A nanobody against a cyclic nucleotide-binding domain-containing protein from Mycobacterium ulcerans

Target sequence: MAGIGDGALRELADTAKVLAAPDGALITCEGDHGDTYYVILEGAAQVLDDDTAVHHLGPGEGFGEQAILRDVPRTATVRAVGDTTLVAVDREAFQRARR

Starting nanobody sequence: DVQLVESGGGLVQAGGSLRVSCAASGRTSSIYSMGWFRQAPGKEREFVAAINWIGGTTYYADSVKGRFTISRDSAKNTVYLQMNSLKPEDTAVYYCAASVRVSTEPGLPESYVDYWGQGTQVTVSS

Structure prediction before any mutation:
């Protein structure tokens, strides 16, 4: 997924929460209900397939939109790599920012 | 994996105080939050208190606010629950809980708990 521009990120931050995820914490878990979109501010994350990292994410990159867009459970597990700072955007704010 | 060991439970008179502890060991670096749940006989397990590992934000069930304090010693990977002004209604098995899952919700949802301790009995006599 492509990164979000600074202006959109600032608008999201007005309605979003900043969270700290320690190294190894699970940001999303496959199969869980969740409607939060996340953007990495600092640090990194990895997308897991059966405990194997299959994709890596860095600052400016977002994830978690599939559960919001399709109203389905989380489709992937995402784990922090190193201590990671996140912006968490709820469904309403995410949909508003896309318009 | 993470192991959680509670200690400090016991018998105390109403109005008294008790401190329970939970030490975490194993793969503790990924812990996002730790907390306490309790279960009285014939009741469902309920949330008591939680603390986020980074930042130290605390959360309490309404029934214990002002009486219970959760704190941590990150050097020992240990959380404490100081229970003051205890009531017979606080009688329960107290379970330590830990989550490696990031959450935007206040507290520690039971469905997010990845590791449970064995529980420690707290009995408050009238």
């Amino acid at each position: 997924m492509a990164g979000i521009g600074d202006g959109a990120l600032r608008e999201l931050a007005d309605t979003a929460k900043v969270l700290a995820a320690p190294d190894g914490a699970l940001i999303t878990c496959e199969g869980d209900h969740g409607d939060t979109y996340y953007v990495i501010l600092e640090g990194a994350a990895q997308v897991l397939d059966d405990d194997t990292a299959v994709h890596h994410l860095g600052p400016g990159e977002g994830f978690g939109e599939q559960a919001i867009l399709r109203d389905v459970p989380r489709t992937a597990t995402v784990r922090a790599v190193g201590d990671t700072t996140l912006v968490a955007v709820d469904r309403e704010a995410f949909q508003r920012a896309r318009r | 994996d993470v192991q959680l060991v509670e200690s400090g439970g016991g018998l105390v008179q109403a109005g008294g105080s008790l401190r329970v502890s939970c030490a975490a060991s194993g793969r503790t670096s990924s812990i996002y939050s730790m907390g306490w749940f309790r279960q009285a006989p014939g009741k469902e397990r309920e949330f008591v208190a939680a603390i986020n590992w980074i930042g130290g934000t605390t959360y309490y069930a309404d029934s214990v606010k002002g009486r219970f304090t959760i704190s941590r010693d990150s050097a020992k990977n240990t959380v404490y629950l100081q229970m003051n002004s205890l009531k017979p209604e606080d009688t329960a098995v107290y379970y330590c809980a830990a989550s490696v899952r990031v959450s935007t919700e206040p507290g520690l949802p039971e469905s997010y708990v990845d590791y449970w301790g064995q529980g420690t009995q707290v009995t408050v006599s009238s």

The site on the target comprises strand residues K17, L19, A20, A21, G24, A25, L26, I27, Y38, L86 and A88, and loop residues P22, D23, C29, D32, H33 and T36. The binder is a 126-residue nanobody, numbered sequentially along its chain rather than by an antibody scheme. All structures and binding effects described here are computed, not measured.

In the starting complex, binder S30 in CDR1 rests against target G24, and I54 in CDR2 against target A20 and P22. In CDR3, V100 and V102 hydrogen-bond backbone to backbone with target L26, R101 reaches target C29 and D32, and the backbone of T104 hydrogen-bonds to target K17. Each step makes substitutions in the baseline, meaning the best binder so far, and is compared with it.

Step 1. The predicted verdict on S30Y, in CDR1, is much worse binding. The original serine lies against target G24, whereas the tyrosine variant has no reliable modelled pose. Glycine has no side chain, so a neighbor can come close to the target backbone there. A small serine suits such a close approach, and a phenol ring probably cannot be accommodated. The starting design remains the baseline.

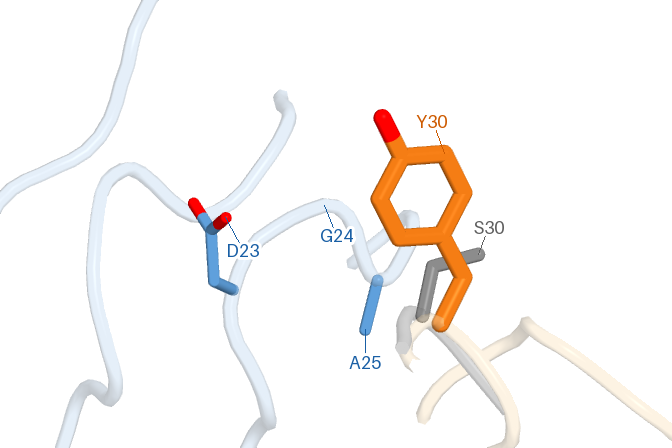
S30Y beside target D23, G24 and A25, with the old side chain in gray, the new one in orange and target residues in blue. Each close-up shows one of several predicted models, with close polar atoms joined by dashes; only those that persist from model to model count as bonds in the text.

Step 2. R101V and T104S, both in CDR3, are together expected to weaken binding greatly. In the baseline, R101 lies along target C29 and forms a salt bridge with target D32, while T104 binds target K17 through its backbone. The variant cannot be placed on the target with confidence. Valine has neither the reach nor the charge of arginine, whereas serine could still offer a backbone hydrogen bond. R101V is thus the likelier cause, although this step does not separate the two. Neither is kept.

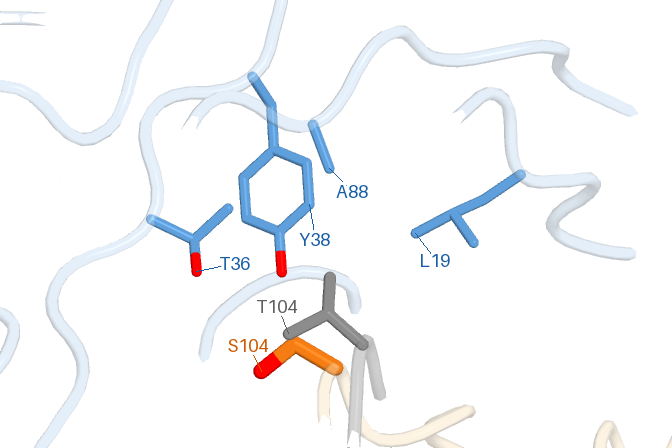
T104S, with the variant laid onto the baseline pose, near target L19, T36, Y38 and A88.

Step 3. Y32F in CDR1 and V100I in CDR3 leave predicted binding about as it was. Binder Y32 only grazes target L19, A20 and P22, and phenylalanine still grazes the latter two. I100 keeps both the backbone hydrogen bond and the packing that valine has with target L26. Nearby, binder S30 gains a hydrogen bond to the backbone of target D23. The pair preserves an aromatic ring and a branched hydrophobic side chain, which suggests that neither the tyrosine hydroxyl nor the exact size of residue 100 is critical. The baseline is unchanged.

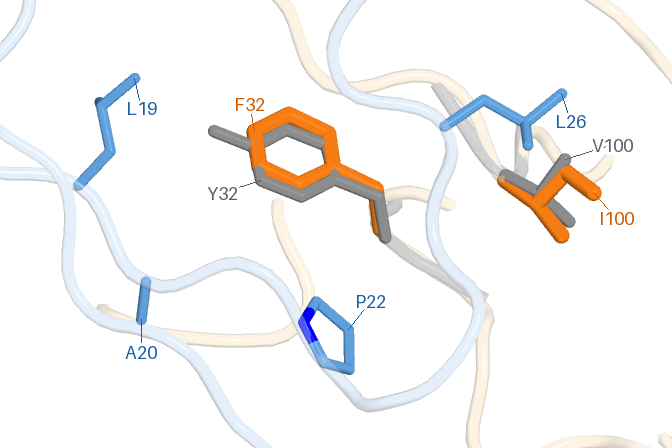
V100I and Y32F with target L19, A20, P22 and L26.

Step 4. With Y32G, the binder is predicted to be far looser than the baseline. The tyrosine's contacts with target L19, A20 and P22 are light, yet without it no dependable complex emerges. Those contacts alone hardly account for so large an effect. The ring may support the shape of the binding loops, and glycine both removes that support and makes the backbone more flexible. The tyrosine stays.

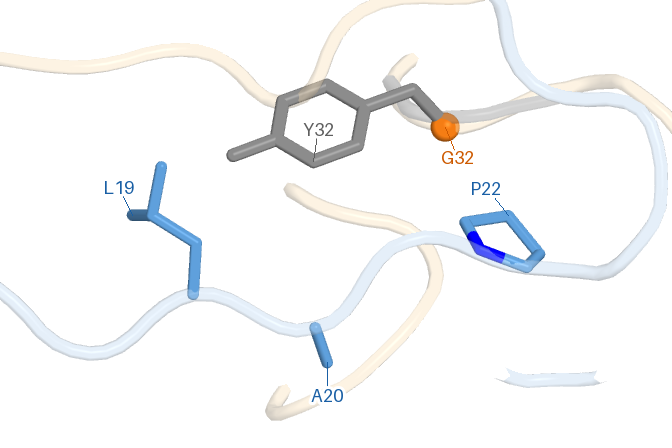
Y32G, with the variant laid onto the baseline pose, beside target L19, A20 and P22.

Step 5. T104A, in CDR3, strengthens the modelled interaction with the target. Alanine retains the backbone hydrogen bond to target K17, and binder S30 gains a hydrogen bond to the backbone of target D23. That added bond also appears in step 3 without benefit, so it is an incomplete explanation. Since position 104 binds through its main chain, the branched, polar side chain of threonine may be unnecessary, and a methyl group may fit more easily near target L19 and Y38. T104A enters the baseline.

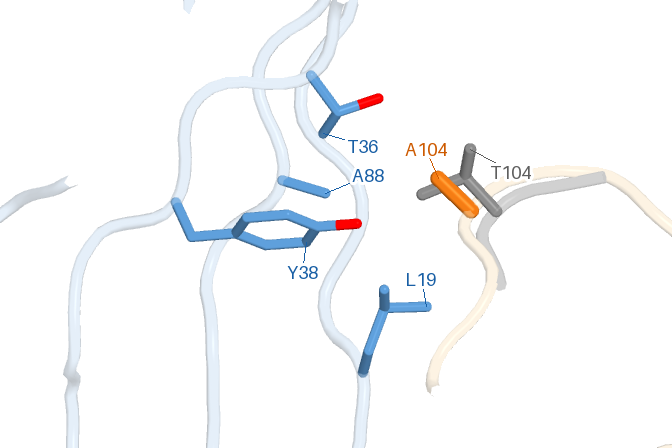
T104A near target L19, T36, Y38 and A88.

Step 6. For I31F in CDR1 with Y112F in CDR3, the computed verdict is improved binding. Residue 31 brushes target P22 both before and after. Y112 has no persistent contact with the target, while F112 lightly touches target D32. Elsewhere, binder V102 loses its packing against target A21. These small shifts do not explain the gain, and neither substitution can be credited alone. One possibility is that removing the hydroxyl lets ring 112 settle closer to the target loop. Both substitutions are carried forward.

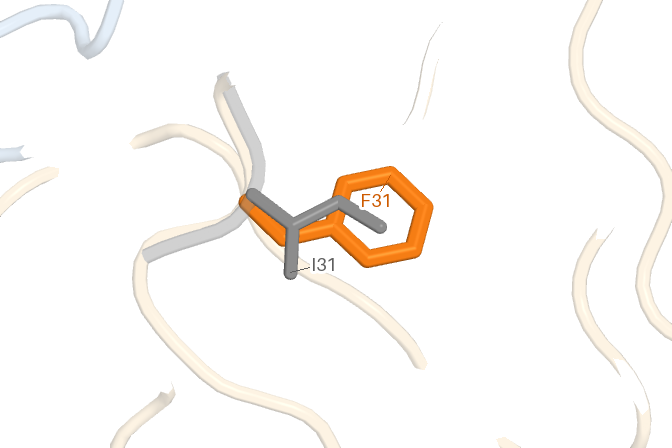
I31F, with no target residue close enough to be drawn.

Step 7. I54V, in CDR2, is expected to leave binding essentially unchanged. Valine packs against target A20 and P22 as isoleucine does, and binder V102 recovers its contact with target A21. Alanine and proline present a small nonpolar surface, which the shorter branched side chain appears to cover adequately. With no advantage from the change, the baseline keeps I54.

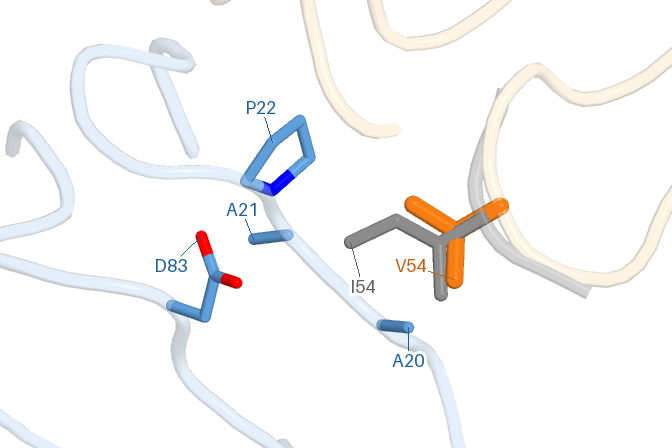
I54V with target A20, A21, P22 and D83.

Step 8. V102S, in CDR3, sharply reduces predicted binding. The valine packs against target L26 and I27 and hydrogen-bonds to the backbone of L26, but the serine variant yields no trustworthy pose. Serine could in principle make the same backbone bond, so the side chain is probably what matters. Valine fills a hydrophobic space and favors an extended backbone, whereas serine would leave that space partly empty and put a hydroxyl among nonpolar groups. V102 is retained.

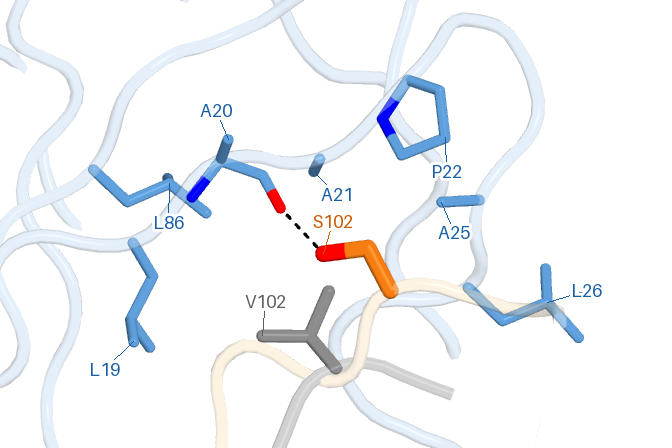
V102S among target L19, A20, A21, P22, A25, L26 and L86.

Step 9. With P106D and G107Y in CDR3, the result is a predicted tighter binder than the baseline. P106 just touches target K17 and G107 has no lasting target contact, and neither new residue makes a steady contact. The change appears instead at binder V102, which now also packs against target Y38. Replacing proline and glycine alters the conformations open to a loop, so the pair may help seat V102 more fully. Aspartate might also suit the positive charge of K17, although no steady salt bridge is seen. The pair joins the baseline, with the individual contributions unresolved.

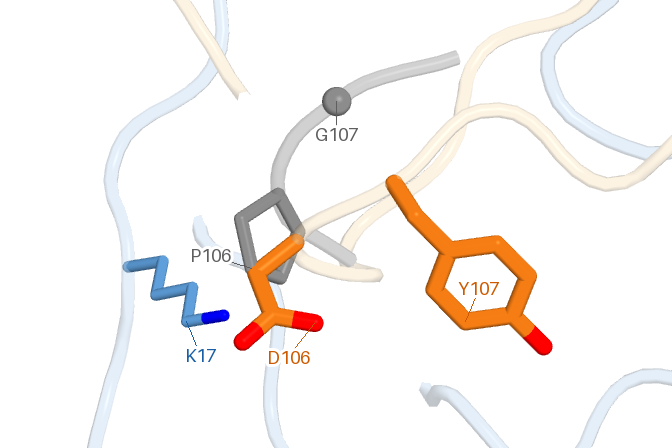
P106D and G107Y with target K17.

Step 10. The predicted verdict on Y32F in CDR1 with V102E in CDR3 is much worse binding. In this baseline, binder Y32 skims target L19, A20 and P22, while V102 is packed against target A21, L26, I27 and Y38. The variant has no confidently modelled arrangement. Because Y32F is tolerated in step 3, suspicion falls on V102E, which would bury a carboxylate among largely nonpolar side chains at a high cost in lost hydration. Neither substitution is adopted.

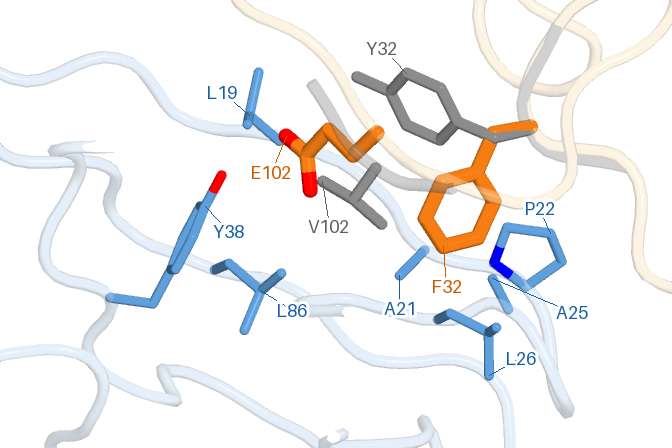
V102E and Y32F, with the variant laid onto the baseline pose, among target L19, A21, P22, A25, L26, Y38 and L86.

Step 11. R101D, in CDR3, is expected to weaken binding severely. Arginine packs against target C29 and pairs with target D32, and with aspartate the complex is no longer reliably predicted. The shorter side chain would give up that packing and bring a negative charge toward an acidic residue. Together with step 2, this suggests that the position needs length and positive charge, although their separate roles are untested. The baseline keeps R101.

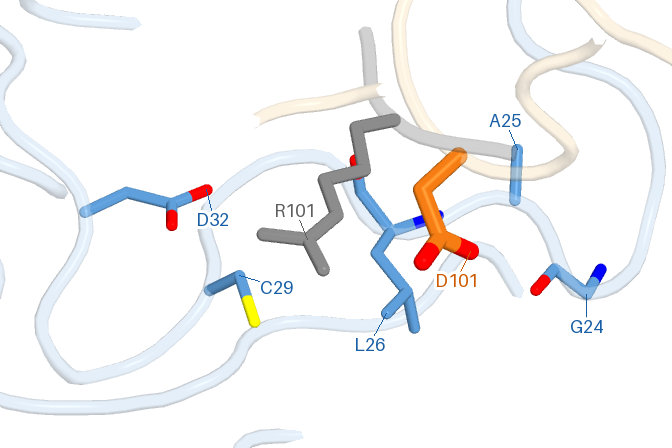
R101D, with the variant laid onto the baseline pose, near target G24, A25, L26, C29 and D32.

Step 12. Y32I, in CDR1, greatly reduces computed binding. Isoleucine packs against target P22 and A25, where the tyrosine only lightly touches L19, A20 and P22, so closer contact accompanies a poorer outcome and does not explain it. Across the variants at binder position 32, phenylalanine is tolerated in step 3 while glycine and isoleucine are not. A flat aromatic ring therefore seems to matter more than hydrophobicity alone, perhaps by holding the loops in shape. Y32 is kept.

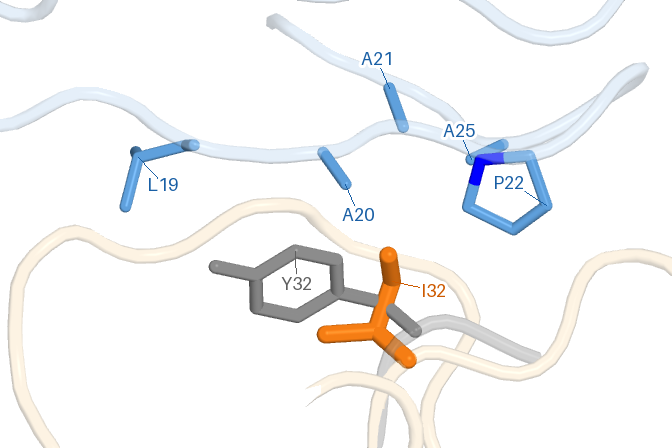
Y32I with target L19, A20, A21, P22 and A25.

Step 13. V100T and F112Y, both in CDR3, give a binder predicted to be looser than the baseline. T100 preserves the backbone hydrogen bond to target L26 but loses the packing against it. F112, which in this baseline packs against target D32, gives way to a tyrosine that scarcely reaches it, and binder V102 loses contact with target Y38. Each substitution introduces a hydroxyl into a side chain that was nonpolar and packed. Either or both could be responsible, and neither is carried forward.

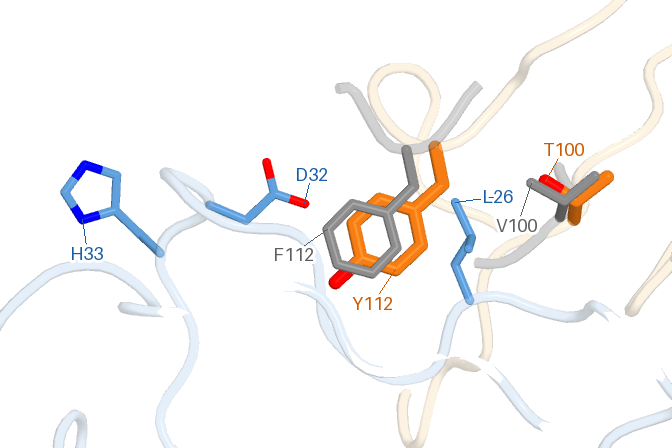
V100T and F112Y with target L26, D32 and H33.

Step 14. V100I with A104T, both in CDR3, weakens the modelled interaction. The backbone hydrogen bonds to target L26 and K17 persist, as does the packing of residue 100 against L26, but binder V102 no longer packs against target Y38. V100I is part of a neutral pair in step 3, whereas A104T reverses the favorable substitution of step 5. The threonine is therefore the more plausible cause, possibly because its bulk keeps the loop from settling against Y38. The baseline stands.

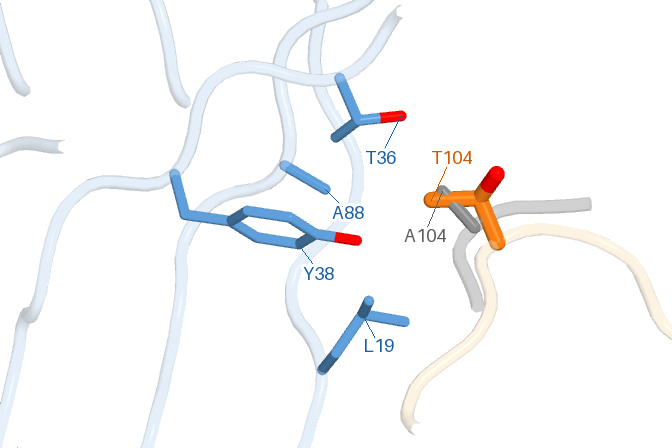
A104T near target L19, T36, Y38 and A88.

Step 15. For I54V in CDR2, now made in the current baseline, the computed verdict is steady binding. Valine keeps the packing against target A20 but this time loses that against P22. The agreement with step 7 suggests that the extra reach of isoleucine contributes little at this nonpolar patch. I54 remains in the baseline.

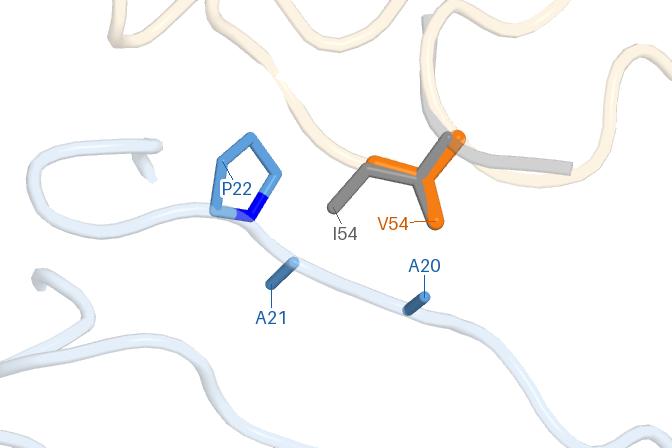
I54V with target A20, A21 and P22.

Step 16. F112L, in CDR3, is expected to weaken binding. Phenylalanine packs against target D32, whereas leucine makes no sustained contact with the target, and binder V102 again loses target Y38. This single substitution shows that residue 112 influences the prediction in its own right. Leucine is also hydrophobic, so the reach and flat shape of the ring probably matter, both for the direct contact and for positioning CDR3. F112 is retained.

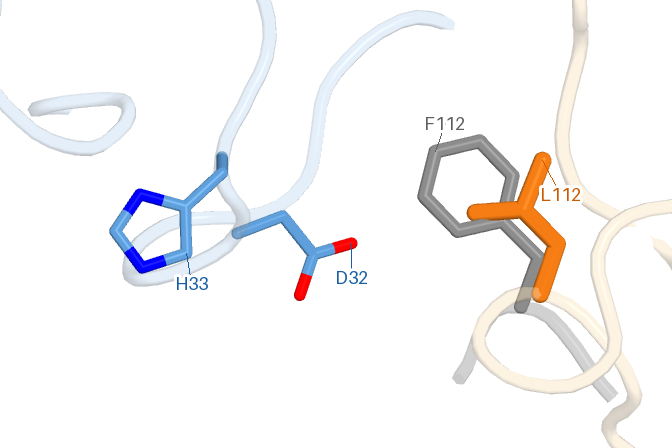
F112L beside target D32 and H33.

Step 17. F31V in CDR1 with F112K in CDR3 reduces predicted binding. Residue 31 still brushes target P22. Lysine at 112 loses the packing against target D32 and forms no steady salt bridge with it, despite the complementary charge. Binder D106 does gain a salt bridge with target K17, but this does not compensate. Loss of the ring at 112 would be consistent with step 16, although F31V may also contribute. Both phenylalanines stay.

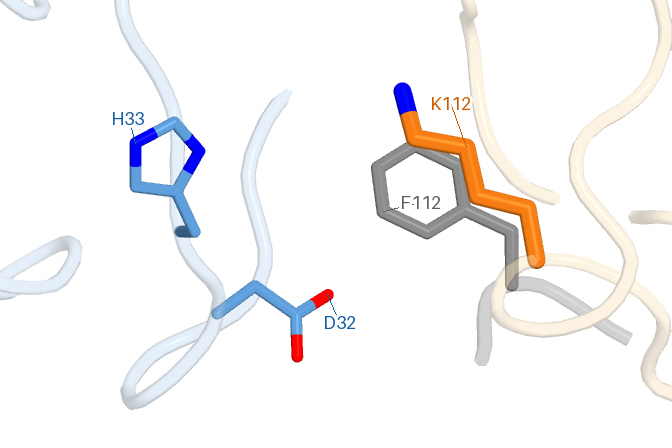
F112K beside target D32 and H33.

Step 18. With S30R in CDR1 and V102Y in CDR3, the binder is predicted to be far looser than the baseline. S30 sits against target G24 and hydrogen-bonds to the backbone of D23, while V102 fits among target A21, L26, I27 and Y38. No credible pose is obtained for the variant. Both substitutions put large side chains into apparently confined places, and other replacements at each position also fare poorly, so either could suffice. The baseline is unchanged.

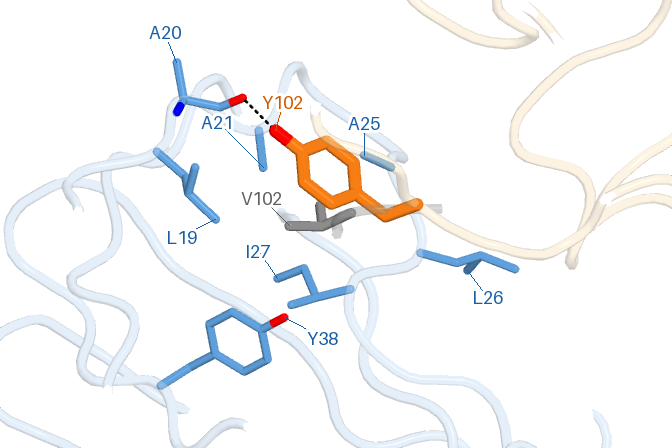
V102Y among target L19, A20, A21, A25, L26, I27 and Y38.

The best design overall is the baseline established in step 9, carrying I31F, T104A, P106D, G107Y and Y112F. It is predicted to bind far better than the starting design, and its interface is modelled with confidence.

Final nanobody sequence: DVQLVESGGGLVQAGGSLRVSCAASGRTSSFYSMGWFRQAPGKEREFVAAINWIGGTTYYADSVKGRFTISRDSAKNTVYLQMNSLKPEDTAVYYCAASVRVSAEDYLPESFVDYWGQGTQVTVSS

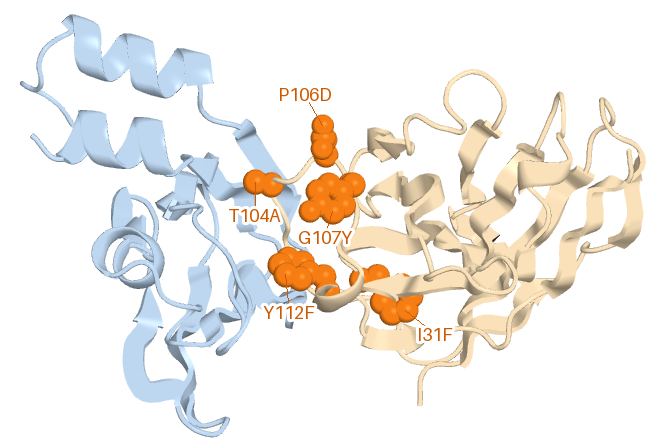
The whole final complex, with the target in pale blue, the binder in pale orange and the side chains that differ from the start as orange spheres.

Against this target, the predictions favor a binder whose residues 100 to 102 pair with the backbone of target L26. Position 100 suits a branched nonpolar side chain, valine or isoleucine, against L26. Position 101 favors arginine, lying along target C29 and pairing with target D32. Position 102 favors valine, compact and hydrophobic, among target A21, L26, I27 and Y38. Around this core, the models prefer a small serine at 30 beside target D23 and G24, an aromatic ring at binder position 32, alanine at 104 with its backbone bound to target K17, and phenylalanine at 112 against target D32. Position 54 accepts isoleucine or valine. F31, D106 and Y107 arrive in favorable pairs, but their individual worth is unknown.

The predictions disfavor bulk at 30, glycine or isoleucine at binder position 32, loss or reversal of the charge at 101, and loss of the ring at 112. Every variant with a polar, charged or large residue at 102 also fares poorly, though only serine is tested alone. Added contacts do not by themselves ensure better predicted binding, and residues that scarcely touch the target can still matter, probably by shaping the loops that do.